# Designing a minibinder against a RelE family toxin

The target is a RelE family toxin, or possibly one domain of it, from a type II toxin-antitoxin system of Candidatus Nanohaloarchaeota archaeon SVXNc.

Target sequence: MEIVVEPGAKQDLKEIEGPVRQTIGKAIENLAEDPLPENSYVIYLPDNTEIQVLKLQEEDRNSKLNHRVTYDIVENDHVRVYGVFSRQSGYQNIKQNTAKRVE

Its site includes loop residues L36 and E38, a strand running from S40 to Y44, further strand residues N48, E50, K55 and R68, and helical R87 and Y91. The binder is a 94-residue minibinder.

Starting binder: QLEEVEAALRRIRPRIRFLRRIVARARSFEELSEEERRALRFVAREARISVSQALRIFRQFANNERILEAVLAAAIENGGKITQEQVEQVADEN

This is the structural model for those sequences.
Amino acid sequence: MEIVVEPGAKQDLKEIEGPVRQTIGKAIENLAEDPLPENSYVIYLPDNTEIQVLKLQEEDRNSKLNHRVTYDIVENDHVRVYGVFSRQSGYQNIKQNTAKRVE
Amino acid sequence: QLEEVEAALRRIRPRIRFLRRIVARARSFEELSEEERRALRFVAREARISVSQALRIFRQFANNERILEAVLAAAIENGGKITQEQVEQVADEN
């Protein structure tokens, strides 16, 4: 399955430190083979649109990985990645920015 | 209070395992078998949420039994008074 990364998500990734960005990029690439991994779930945008969230987090206190990737799955054709957000930016920010990009 | 939530969760856990992957694929309550509908009604009753809300929760979190259990436990603990925002916050924390 193909991965399509939206311009907003590409910009999000550019703002993340290299090692953390590489880890996130690999997790996104893995969605091509497994678009519904156990660390994903569905959330609803304000208009009731279903969006997948990939939760990327490590328990290690030295890790900078605590991010959420928002995406959807287009009919076994491709995965579309809308955003990559630090969890510290806030859950409402994640939903609001994703909603703008889905439109 | 804690013991009651744990007891309720223990009662619904077999239904969670039974329903988890099947309900995720169903688009409506009517697409479920009689056995699946009875199980979903049981979970909804224990959590004091509507059957529609229970179905939605199973659809959202079918991929992760631990998250699904955490969300349902939160519903039980709050007497069914749980918003979609709270559901998603619980999922995010687990």

All structures and binding outcomes here come from computation, not experiment.

From the binder's helix 3, R56 and F61 rest against target Y44 and Y41, Q60 hydrogen-bonds to the backbone of target V42, and R59 pairs with target E50. Binder helix 5 supplies E88, A91 and D92. Each mutant is built from, and compared with, the best design so far, called the incumbent.

## 1. N64->F, A91->V, D92->E

This mutant is predicted to bind far worse and is dropped. In the incumbent, loop residue N64 hydrogen-bonds to the backbone of target E38, A91 touches target Y41, and D92 forms salt bridges with target R68 and R87. Larger side chains may fit poorly here, but the mutant has no reliable pose to confirm that.

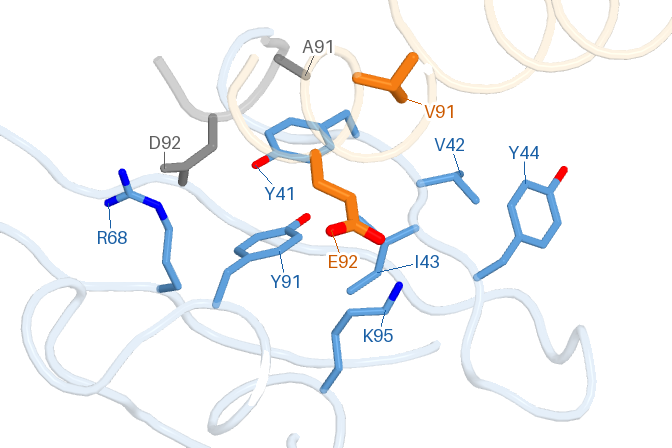
D92->E and A91->V overlaid on the earlier pose near target Y41, R68 and Y91, with old side chains gray, new ones orange and target residues blue. In every panel, a dashed line is a polar contact in that particular model; a bond that most other predictions lack is treated as absent in the text.

## 2. V5->T, F58->A, N63->A, N64->S

Predicted affinity rises, and the mutant becomes the incumbent. Binder positions 5 and 58 make no lasting target contact. A63 gives up asparagine's hydrogen bond to target S40, while S64 keeps the backbone bond to target E38 and adds close contact with it. Binder N94 gains a backbone hydrogen bond to target K55, and binder R56 loses its bond to target N48. Smaller loop residues may seat better, though no swap is tested alone.

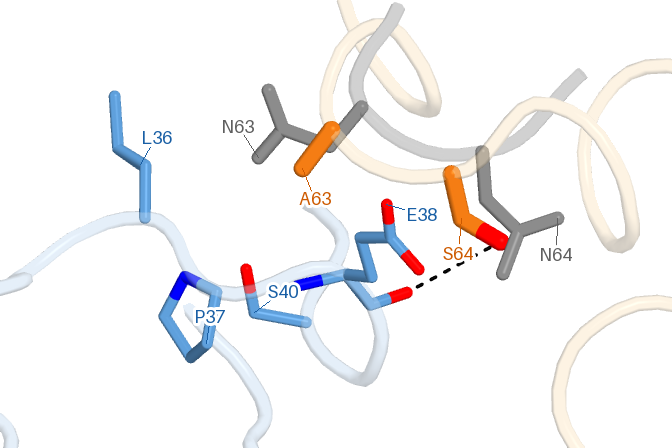
N63->A and N64->S beside target L36, P37, E38 and S40.

## 3. A63->H, D92->Q, N94->K

These swaps are expected to reduce affinity sharply, so the incumbent stays. No trustworthy pose emerges. Q92 lacks the charge that pairs with target R68 and R87, and K94 adds positive charge near target K55, both plausible costs. H63 also enlarges a residue that only grazes the target loop.

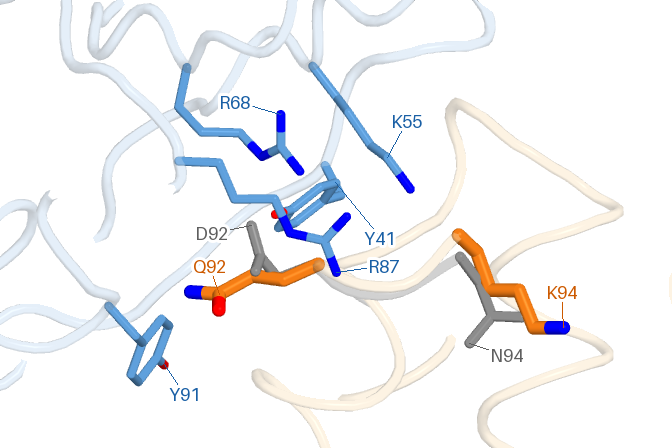
D92->Q and N94->K overlaid on the earlier pose near target K55, R68 and R87.

## 4. Q84->Y, E93->Q, N94->D

The mutant is far inferior by the score and is discarded. In the incumbent, Q84 and E93 only brush target Y44 and K55, respectively, and N94 bonds to target K55 through its backbone. These modest contacts do not explain why the mutant cannot be placed reliably.

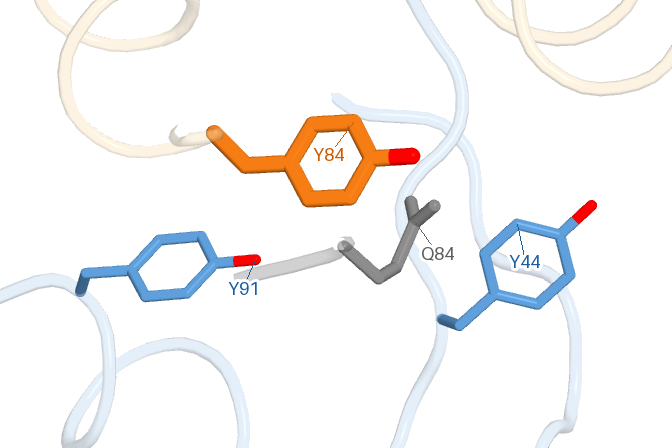
Q84->Y overlaid on the earlier pose near target Y44 and Y91.

## 5. R56->E, Q60->R, D92->T

Predicted affinity falls steeply, and the incumbent stands. The binding mode becomes uncertain. E56 reverses a charge beside target Y44, R60 replaces the glutamine that fits against target V42 and Y44, and T92 cannot form salt bridges. Both interface helices change, so the blame cannot be divided.

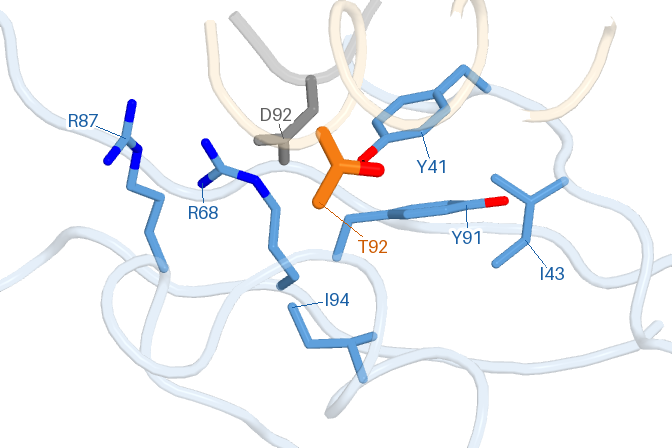
D92->T among target Y41, R68, R87 and Y91.

## 6. E85->H, D92->M, E93->Q

This combination is predicted to be very harmful and is rejected. New contacts do form: H85 hydrogen-bonds to target Q92, M92 lies against target R68, Y91 and I94, and the backbone of Q93 bonds to target R87. However, binder position 92 loses its salt bridges, as does binder E88 with target K95. The added contacts apparently do not replace the charge pairing.

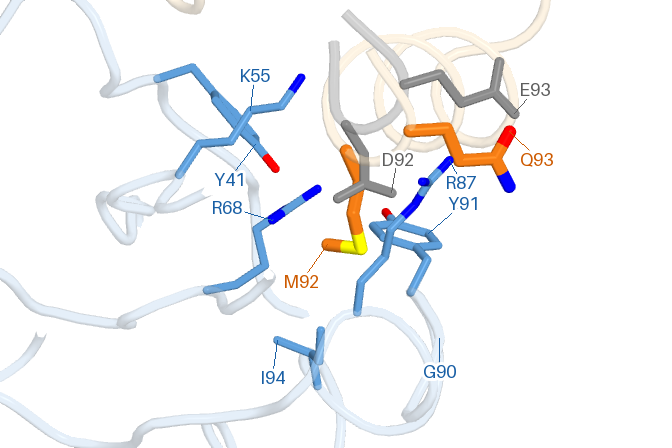
D92->M and E93->Q near target K55, R68, R87, Y91 and I94.

## 7. E85->R, D92->G, N94->D

The mutant is predicted to bind much worse and is not kept. Its placement is unresolved. R85 reverses a charge at the interface's edge, near target Q92. G92 removes the carboxylate facing the target arginines and may loosen helix 5. A new aspartate at binder position 94 does not rescue the combination.

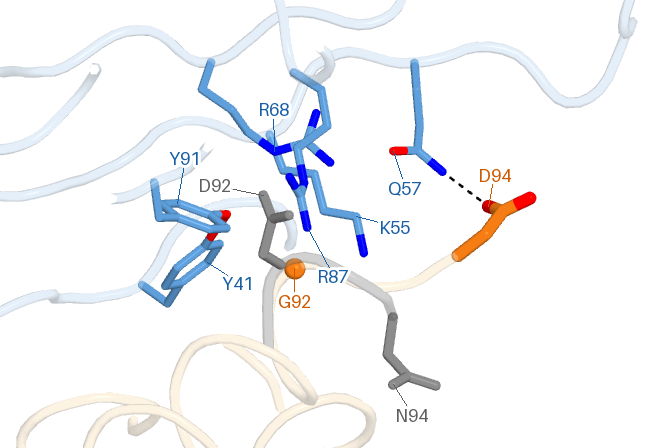
D92->G and N94->D near target K55, R68 and R87.

## 8. E88->D, A91->M, D92->N

Predicted affinity falls, leaving the incumbent in place. The shorter D88 keeps the salt bridge to target K95 but loses target I43 and Y44. M91 touches target Y41 and Y91, while N92, similar to aspartate in shape but neutral, loses the arginine salt bridges. The pose shifts, and binder R59 takes over backbone pairing with target V42 from Q60. New bonds, including binder R27 with target E50, seem not to compensate.

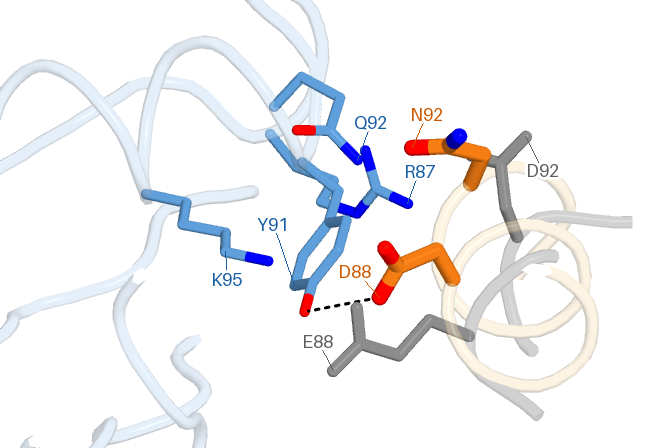
D92->N and E88->D near target R87, Y91 and K95, with the old binder laid onto the new pose.

## 9. R56->M, Q84->N, E88->G

A large drop in affinity is predicted, and the swaps are abandoned. No dependable pose is found. M56 and N84 alter residues near target Y44. G88 removes a side chain that reaches target I43, Y91 and K95, which could leave a gap and weaken the binder helix.

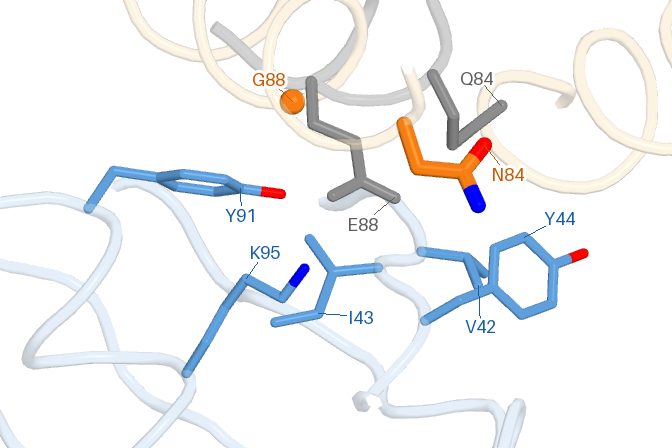
E88->G and Q84->N near target I43, Y44, Y91 and K95.

## 10. R56->V, E88->H, D92->T

By the score this mutant is greatly inferior, so the incumbent holds. The complex is too uncertain to read. V56 has less reach toward target Y44 than arginine, while H88 and T92 remove acids that pair with target K95, R68 and R87. Any of these changes could contribute.

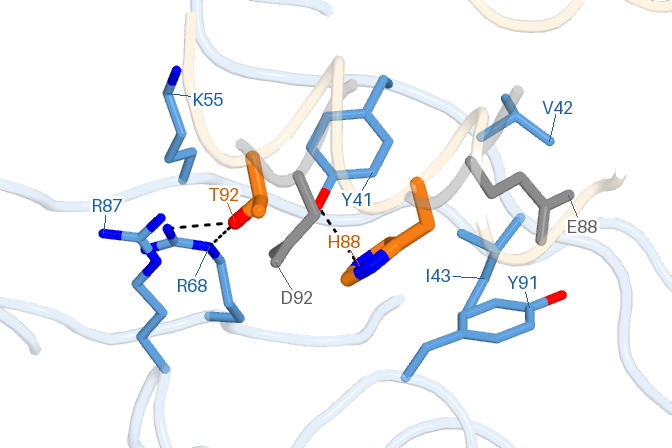
E88->H and D92->T near target I43, R68, R87 and Y91.

## 11. I22->V, A24->R, I67->L

These swaps are expected to enhance affinity, and all carry forward. In helix 1, V22 stays clear of the target, but R24 reaches target L36, which alanine does not. In helix 4, L67 settles against target Y41, where isoleucine only skims it. This extra packing plausibly outweighs binder S64 losing its close contact with target E38.

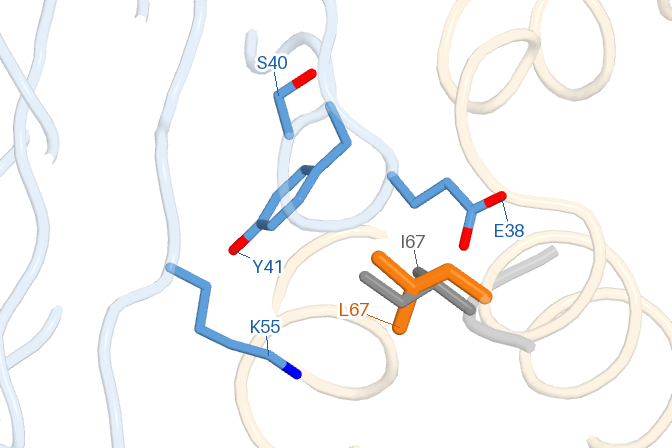
I67->L beside target E38, S40, Y41 and K55.

## 12. R56->K, F61->V, D92->W

The mutant is predicted to bind far worse and is set aside. It has no well-defined pose. K56 preserves the charge near target Y44, but V61 removes the ring that meets target Y41, and W92 puts a bulky neutral group where aspartate pairs with the target arginines.

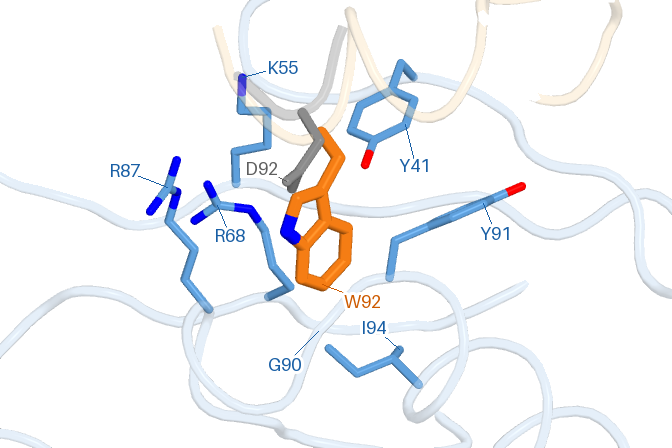
D92->W among target Y41, R68, R87 and Y91.

## 13. R24->G, A63->G, L67->A

Predicted affinity drops greatly, and the incumbent remains. In the incumbent, R24 and A63 both contact target L36, and L67 contacts target Y41. Trimming them all probably strips away nonpolar packing, and glycine adds flexibility, although the mutant's arrangement cannot be established.

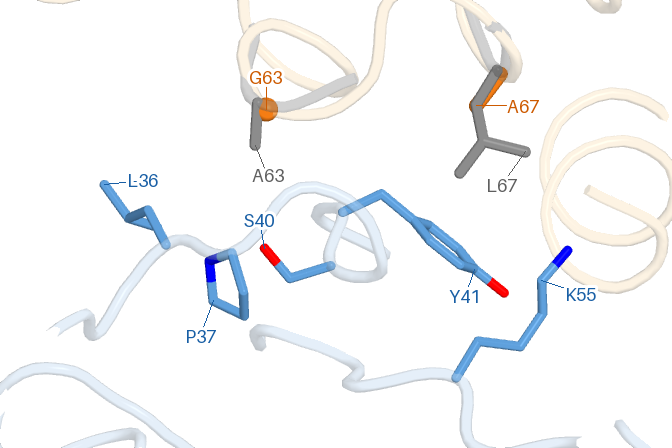
A63->G and L67->A overlaid on the earlier pose near target L36 and Y41.

## 14. F29->L, A39->H, E88->Y

This set is predicted to be helpful and gives a new incumbent. Binder positions 29 and 39 make no persistent target contact. Y88 gives up glutamate's hydrogen bonds and salt bridge to target K95, but nestles among target Y41, I43 and Y91. Binder E85 also gains contact with target Y91, and binder R66 no longer sits near the like charge of target K55. Meanwhile, binder S64 and L67 lose their contacts with target E38 and Y41. A ring filling a largely nonpolar patch is a likely, though unisolated, source of the gain.

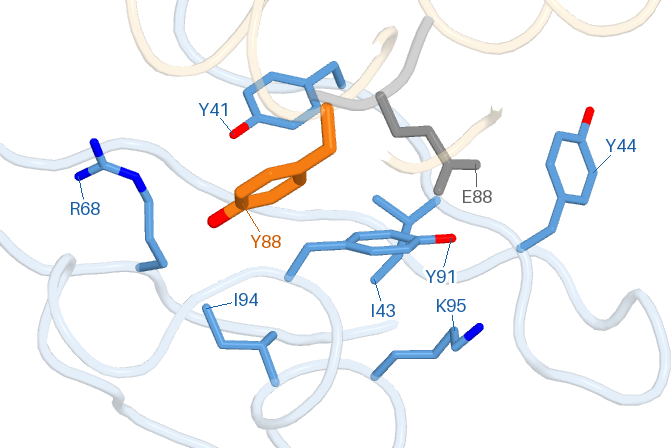
E88->Y among target Y41, I43, Y91 and K95.

## 15. A63->G, Q84->H, E85->L

The mutant is expected to have much lower affinity and is not adopted. Its pose is unreliable. G63 removes the methyl group next to target L36, H84 changes a marginal contact with target Y44 and Y91, and L85 replaces the glutamate against target Y91. Glycine at 63 also appears in mutant 13, which casts suspicion on it without isolating its effect.

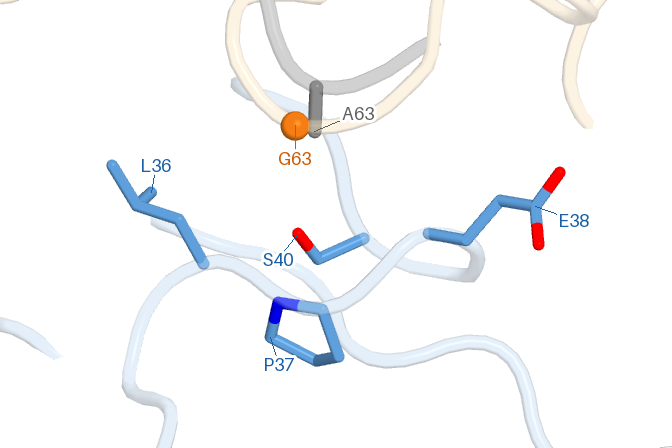
A63->G beside target L36, P37, E38 and S40.

## 16. F61->Y, Y88->S, E93->N

These swaps are predicted to be strongly harmful, and the incumbent is retained. Y61 still meets target Y41, and position 93 stays peripheral. S88 keeps contact with target Y91 but loses target Y41 and I43, while binder E85 and A91 lose their packing against target Y91 and Y41. This suggests that serine is too small for the patch.

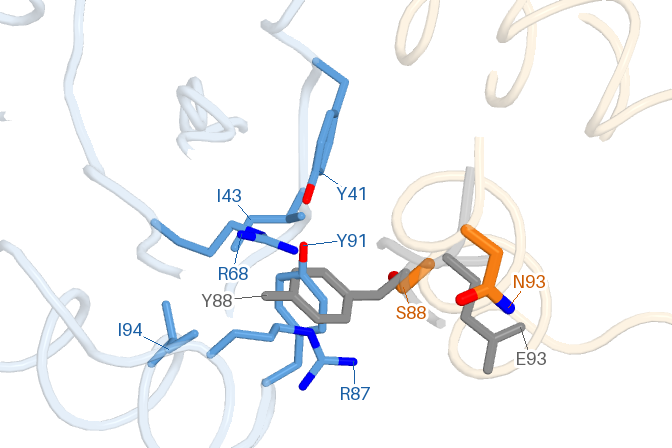
Y88->S and E93->N near target Y41, I43, R87 and Y91.

## What this target wants

The best design is mutant 14, which also carries the swaps of mutants 2 and 11. It has a confidently modelled interface and is predicted to bind far better than the start.

Final binder: QLEETEAALRRIRPRIRFLRRVVRRARSLEELSEEERRHLRFVAREARISVSQALRIARQFAASERLLEAVLAAAIENGGKITQEQVYQVADEN

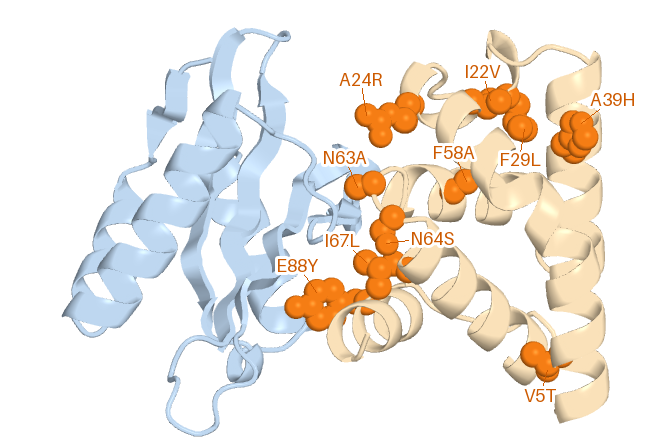
The final complex, with the target pale blue, the binder pale orange and side chains that differ from the start as orange spheres.

The predictions favor aspartate at binder position 92, facing target R68 and R87. Every mutant replacing it fares worse, even with glutamate, although other swaps always accompany the change. They also favor tyrosine at binder 88 among target Y41, I43 and Y91, flanked by E85 and a small A91.

On binder helix 3, the favored design keeps Q60 bonded to the backbone of target V42, R56 against target Y44 and N48, R59 paired with target E50, and aromatic F61 against target Y41. Alanine suits binder 63, beside target L36.

The predictions argue against neutralizing binder 92, shrinking 88 and placing glycine at these contact positions. Extra contacts elsewhere appear to be a poor trade for the arginine salt bridges or the packing among the target's tyrosines.